The target is nitrogen regulatory protein P-II from Nitrososphaerota.

Target sequence: MKRIEAIIPSNRLNLIVAAIEEMGVSGITTIESKGRGKAARPSLRSSRGTSTQIAEYNSLITIITIVEDSRVDQIIGTILNVASTGSSGDGKIFISSVDDIIDIQTKKKDIV

Starting nanobody, numbered sequentially along the chain: QVQLVESGGGSVQAGGSLRLSCAASGSISSNYAMAWFRQAPGKGREGVAVIAYREFYADAVKGRFTISQDNAKNTLYLQMNSLKPEDTAMYYCAAGTIADFYGANPPPESVAYWGQGTQVTVSS

Predicted starting complex, target first:
């Protein structure tokens, strides 16, 4: 099993979720956060020096799904197809291995 | 719109090497991936290699062929080493959406743009 995390602008959430739900993934978790990536929103220190504008944090969503290894490439391709604009700030996809899954209801190890 | 033109095909003896090139004219969408397909006489088109977020290879060519791309020149390559008579085919450059171009053998019907093909002939 792999854990797929997509950290994306909040306005892309529905598009990405709709696309990966059509693929029949078992579950999707979303996390709302605020983050500051690259200096895509620079602090403007004007040459006048009378005020400093502070760059705001970007509103970000983390989409988490756990899938079989055989499905990872298809899911990544689907996310990239609907979410990539070629601009900085499109976000990132992180892929990690899941060693164990324990079902809280049954108290037993699940399939990995 | 988009035209794909292959070159670098030819005849070689088994164990030889060839490098195929595919020049794309026009702008290919950033959500497109590229691939090489091949078709032997009397057979269907089959995927050989795909370059998307990573590279995919058919089992028959893994370790012998290398797909690569030069985005600055809008050119796709296939380095073919240790060629076998079974590699004899018409080789096609292809482009399609990254959602469809995962794995080494995307469905041919998912291809948005085909090249005209270049012949590769490997003699024993």
């Amino acid at each position: 099993m792999k854990r797929i995390e997509a950290i994306i602008p909040s306005n892309r959430l529905n598009l990405i979720v709709a696309a990966i739900e059509e693929m029949g993934v078992s579950g999707i978790t979303t996390i709302e956060s605020k983050g500051r990536g690259k200096a895509a929103r620079p602090s403007l220190r004007s040459s006048r020096g009378t005020s400093t504008q502070i760059a705001e944090y970007n509103s970000l969503i983390t989409i988490i799904t756990i899938v079989e290894d055989s499905r990872v490439d298809q899911i990544i391709g689907t996310i990239l197809n609907v979410a990539s604009t070629g601009s900085s700030g499109d976000g990132k996809i992180f892929i990690s291995s899941v060693d164990d899954i324990i079902d809280i209801q049954t108290k037993k190890k699940d399939i990995v | 719109q988009v035209q794909l033109v292959e070159s670098g095909g030819g005849s070689v003896q088994a164990g030889g090497s060839l490098r195929l090139s595919c020049a794309a004219s026009g702008s290919i969408s950033s959500n497109y991936a590229m691939a090489w397909f091949r078709q032997a006489p009397g057979k269907g088109r089959e995927g050989v290699a795909v370059i998307a977020y990573r590279e995919f290879y058919a089992d028959a060519v893994k370790g012998r062929f290398t797909i690569s791309q030069d985005n600055a020149k809008n050119t796709l390559y296939l380095q073919m080493n240790s060629l076998k008579p079974e590699d004899t085919a018409m080789y096609y450059c292809a482009a399609g959406t990254i959602a469809d171009f995962y794995g080494a053998n995307p469905p041919p019907e998912s291809v948005a743009y085909w090249g005209q093909g270049t012949q590769v002939t490997v003699s024993s």

All structures and binding effects here are computed predictions, not measurements.

Imagine a nanobody that differs from the working design (the best so far, initially the starting sequence) only by Y53V/R54N/F56Y. In its CDR2 loop, Tyr53 hydrogen-bonds to target Asp73 and packs against Asp73, Ile76 and Leu80, Arg54 forms a salt bridge with Asp73, and Phe56 rests against it. How would affinity compare?

Prediction: Lower, with no dependable binding pose. Losing both a ring and a positive charge beside Asp73 may be responsible.

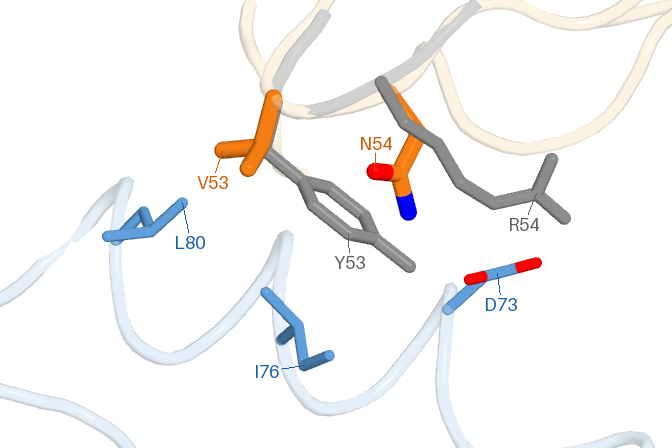
Y53V/R54N overlaid on the earlier pose near Asp73, Ile76 and Leu80, with old side chains gray, new ones orange and target residues blue. Here and below, any dashes link polar atoms that lie close in one sampled model; the text goes by what most predictions agree on, which may be fewer bonds.

Y53W replaces the binder tyrosine lying against target Asp73, Ile76 and Leu80. Does this damage binding?

Prediction: It doesn't; binding is stable. Trp53 loses the hydrogen bond to Asp73 but extends its packing to Gly77, perhaps an even trade. Tyr53 stays for now.

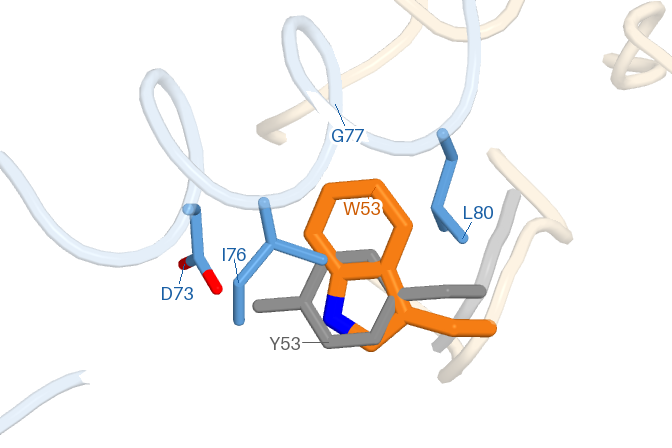
Y53W beside target Asp73, Ile76, Gly77 and Leu80.

In the binder's CDR3, Ile98 packs against target Gly77, Leu80 and Asn81, while Tyr102 touches Asp73 and Gln74 and hydrogen-bonds to the latter. Assuming I98V/Y102V were built, would it beat the working design?

Prediction: Probably not; it would fall short, and its placement is uncertain. Two smaller side chains may leave the target helix poorly covered.

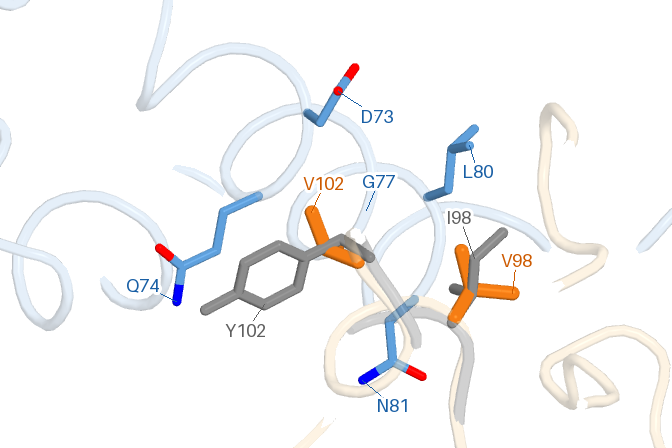
I98V/Y102V near target Asp73, Gln74, Gly77, Leu80 and Asn81.

Does the nanobody bind better with F56D/A99G/Y102F? Its Phe56 touches target Asp73, Ala99 touches Asn81, and Tyr102 contacts Asp73 and Gln74.

Prediction: No, worse, and no convincing pose emerges. Asp56 could repel Asp73 and glycine could loosen CDR3, but the effects cannot be separated.

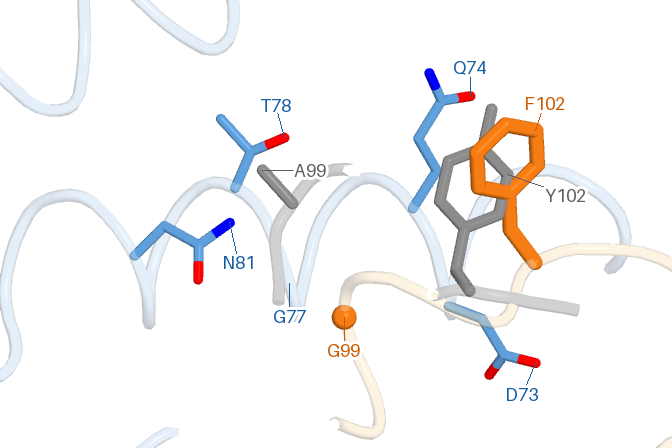
A99G/Y102F near target Asp73, Gln74, Gly77, Thr78 and Asn81.

Could A99Y, replacing the binder methyl group that meets target Asn81, weaken the interaction?

Prediction: Yes, it likely does. The model cannot place this design reliably; there may be too little room for a ring against the helix.

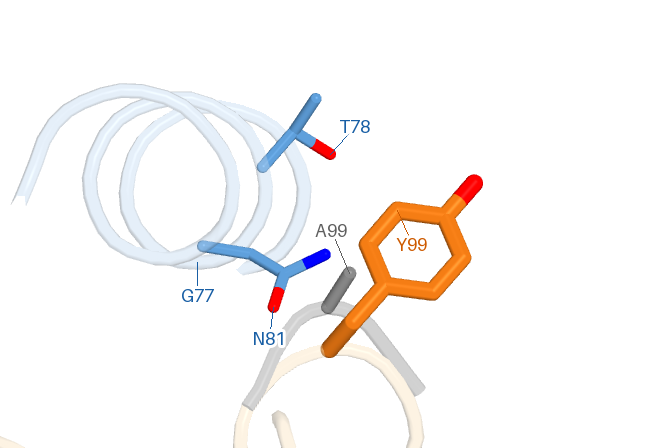
A99Y near target Gly77, Thr78 and Asn81.

Imagine changing only binder Phe56, which rests on target Asp73, through F56W. How would affinity compare?

Prediction: Lower than the working design's, with the pose left in doubt. The larger indole may fit poorly here.

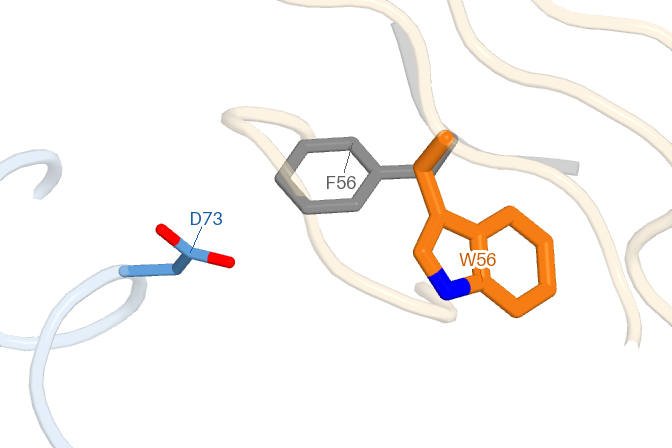
F56W beside target Asp73.

Y53E/I98Q/A99H alters binder residues covering the target helix: Tyr53 on Asp73, Ile76 and Leu80, Ile98 on Gly77, Leu80 and Asn81, and Ala99 on Asn81. Does it damage binding?

Prediction: It does; binding suffers, and no trustworthy complex forms. Glutamate near Asp73 and added bulk at 99 are both plausible causes.

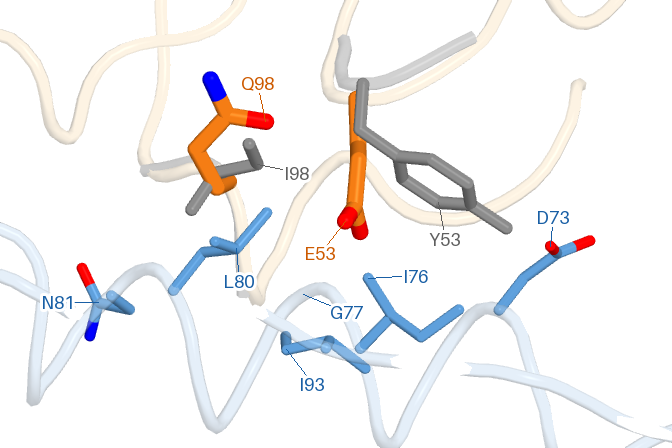
Y53E/I98Q overlaid on the earlier pose near target Asp73, Ile76, Gly77, Leu80, Asn81 and Ile93.

Binder Asn31, in CDR1, touches target Asn81, while Tyr53 and Tyr102 hydrogen-bond to Asp73 and Gln74, respectively. Would N31G/Y53F/Y102W beat the working design?

Prediction: Probably not; it would trail, without a settled pose. Removing the Asn31 side chain and both hydroxyls may cost too much together.

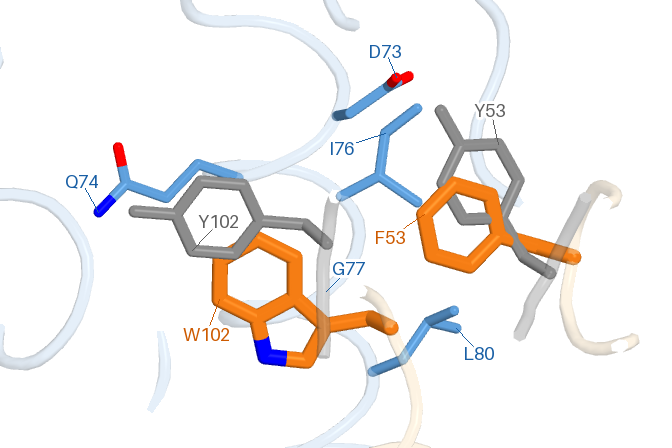
Y53F/Y102W near target Asp73, Gln74, Ile76, Gly77 and Leu80.

Does the nanobody bind better with Y53P/A99D/Y102D? Its two tyrosines flank target Asp73, and Ala99 meets Asn81.

Prediction: No, worse, and its position on the target is unclear. Both rings disappear and negative charge arrives near Asp73, probably a poor combination.

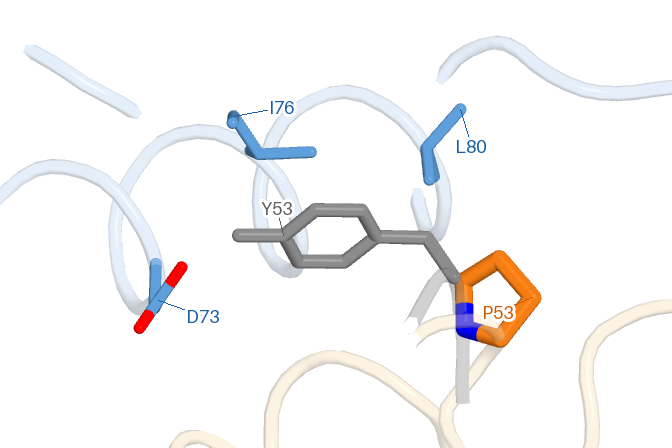
Y53P overlaid on the earlier pose near target Asp73, Ile76 and Leu80.

Could F56Y, adding a hydroxyl to the binder ring that touches target Asp73, weaken the interaction?

Prediction: Yes, probably, and the pose becomes unreliable. With tryptophan also faring worse, this position seems intolerant of rings larger than phenylalanine's.

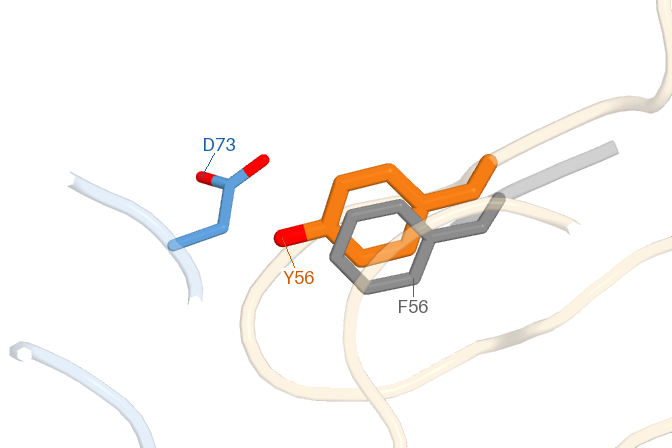
F56Y beside target Asp73.

Imagine a design differing only by I98T, where binder Ile98 packs against target Gly77, Leu80 and Asn81. How would its affinity compare?

Prediction: Much higher, and this becomes the working design. Thr98 still packs against Gly77 and Leu80 and now hydrogen-bonds to the backbone of Gly77 and Asn81. Binder Ser30 also gains hydrogen bonds to target Ser84, through side chain and backbone, and to the Gly86 backbone. Threonine branches like isoleucine but offers a hydroxyl, which probably suits the exposed helix backbone and may let CDR1 settle against the adjoining target loop.

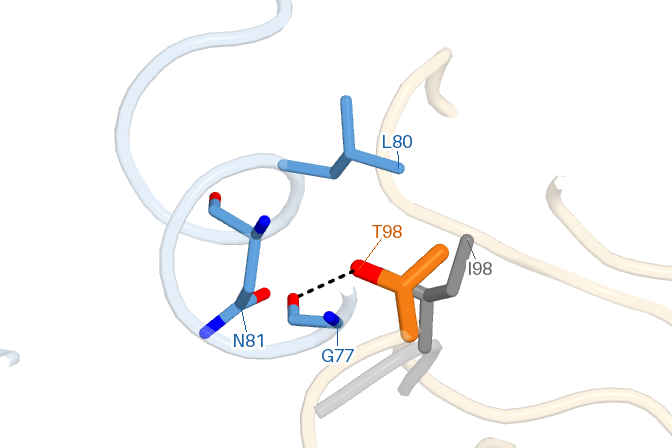
I98T beside target Gly77, Leu80 and Asn81.

Binder Tyr53 now hydrogen-bonds to target Asp73 and packs against Asp73 and Ile76, while Tyr102 packs against Asp73 and Gln74. Does Y53P/Y102I damage binding?

Prediction: It does, severely, leaving no credible pose. Thr98 apparently cannot make up for losing both rings, and proline may also distort CDR2.

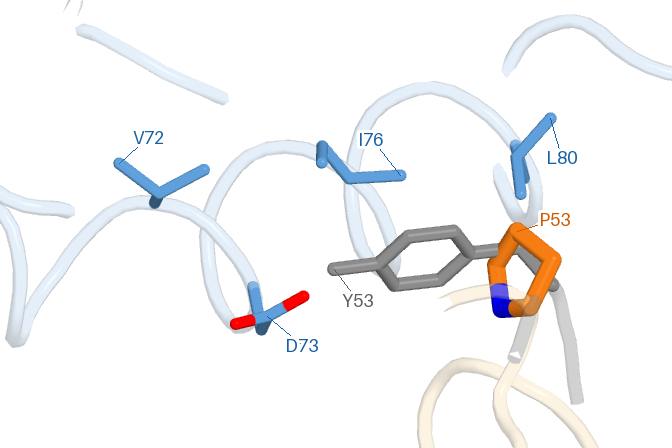
Y53P near target Val72, Asp73, Ile76 and Leu80.

Y53W/R54K/Y102F changes those same binder tyrosines around target Asp73, along with Arg54, its salt-bridge partner. Assuming this design were built, would it beat the working design?

Prediction: Most likely, yes, and all three mutations carry forward. Trp53 gives up the hydrogen bond but packs against Asp73, Ile76, Gly77 and Leu80. Lys54 keeps the salt bridge, Phe102 keeps the packing on Asp73 and Gln74, and binder Thr97 gains contact with Asn81. Broader packing with the charge pair preserved may explain the gain, though Y53W alone was neutral earlier and no single mutation can be credited.

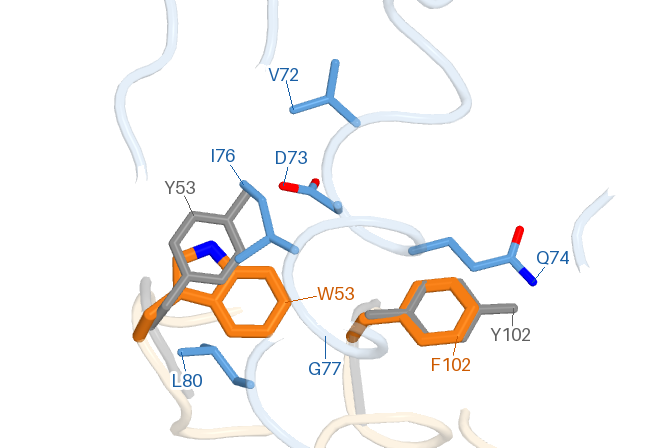
Y53W/Y102F near target Val72, Asp73, Gln74, Ile76, Gly77 and Leu80.

Does the nanobody bind better with F56K/F102W? Both of these binder phenylalanines touch target Asp73, and Phe102 also touches Gln74.

Prediction: No, worse. Lys56 forms a salt bridge with Asp73 and Trp102 retains the packing, but binder Ser30 loses hydrogen bonds to the backbone of Ser84 and Thr85, and binder Asn31 loses its bond to the Asn81 backbone. The mutations may shift the nanobody enough that CDR1 gives up more than the new charge pair earns.

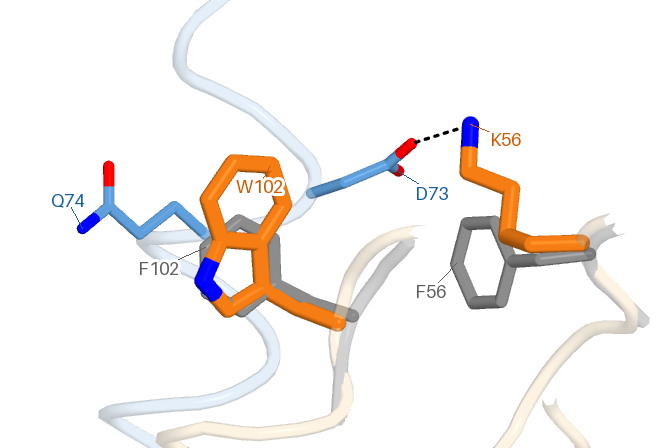
F56K/F102W beside target Asp73 and Gln74.

Could I28L/G103S weaken the interaction? Neither binder Ile28, in CDR1, nor Gly103, in CDR3, has a steady contact with the target.

Prediction: Unlikely; it should strengthen it, and this becomes the working design. Neither new residue touches the target consistently, and binder Thr97 loses its contact with Asn81. The contacts do not explain the gain; an effect on loop shape is possible.

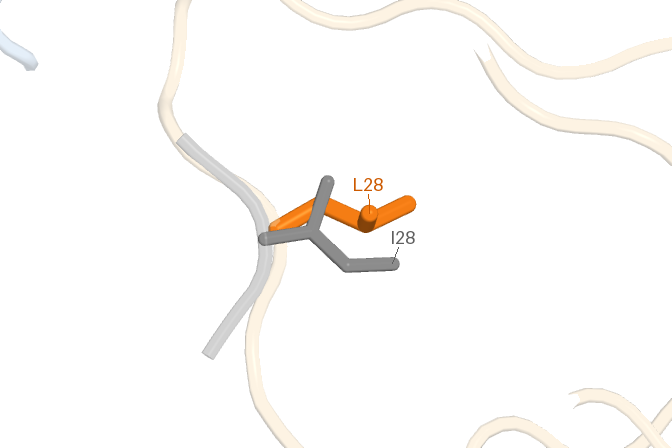
I28L, with no target residue close enough to be drawn.

Imagine a design differing only by T98S. Binder Thr98 currently packs against target Gly77 and hydrogen-bonds to the backbone of Gly77 and Asn81. How would affinity compare?

Prediction: Much lower, so Thr98 stays. Ser98 still touches Gly77 but loses the hydrogen bonds despite having a hydroxyl. Threonine's methyl group probably helps hold that hydroxyl in position.

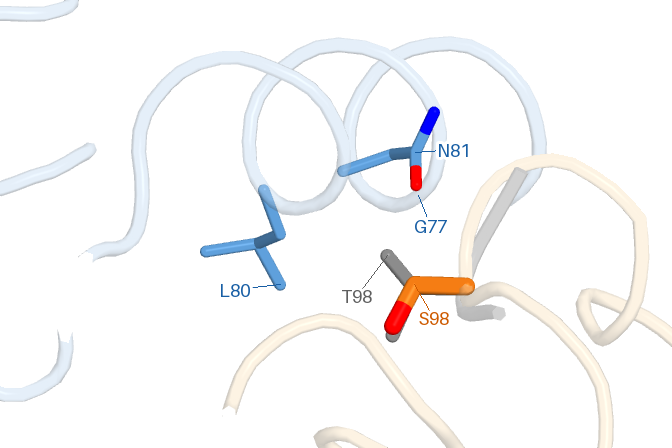
T98S beside target Gly77, Leu80 and Asn81.

The best design overall carries I28L/Y53W/R54K/I98T/Y102F/G103S. It is predicted to bind far better than the starting nanobody, with a confidently modelled interface.

Final sequence: QVQLVESGGGSVQAGGSLRLSCAASGSLSSNYAMAWFRQAPGKGREGVAVIAWKEFYADAVKGRFTISQDNAKNTLYLQMNSLKPEDTAMYYCAAGTTADFFSANPPPESVAYWGQGTQVTVSS

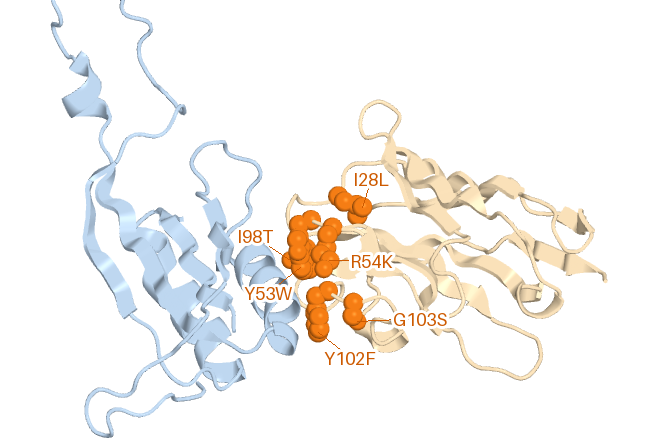
The final complex, with the target pale blue, the binder pale orange and side chains that differ from the start as orange spheres.

On this target, the predictions favor a binder that covers the helix from Asp73 to Asn81 and reaches the loop from Ser84 to Gly86. The clearest preference is threonine at binder position 98, hydrogen-bonding to the helix backbone; both isoleucine and serine do much worse. Around target Asp73, the favored set is tryptophan or tyrosine at 53, lysine or arginine at 54, and phenylalanine at 56 and 102, with tyrosine also workable at 102. At the other end, small Ala99 fits against target Asn81, polar Asn31 hydrogen-bonds to it, and Ser30 hydrogen-bonds to the loop. Leu28 and Ser103 are favored as a pair, for unclear reasons.

The predictions argue against larger rings at 56 and bulk at 99. Designs that remove the rings at 53 or 102, or put acidic residues near Asp73, also fare poorly, although those changes appear only in combinations. An extra salt bridge is not expected to pay if it comes at the cost of CDR1's hydrogen bonds.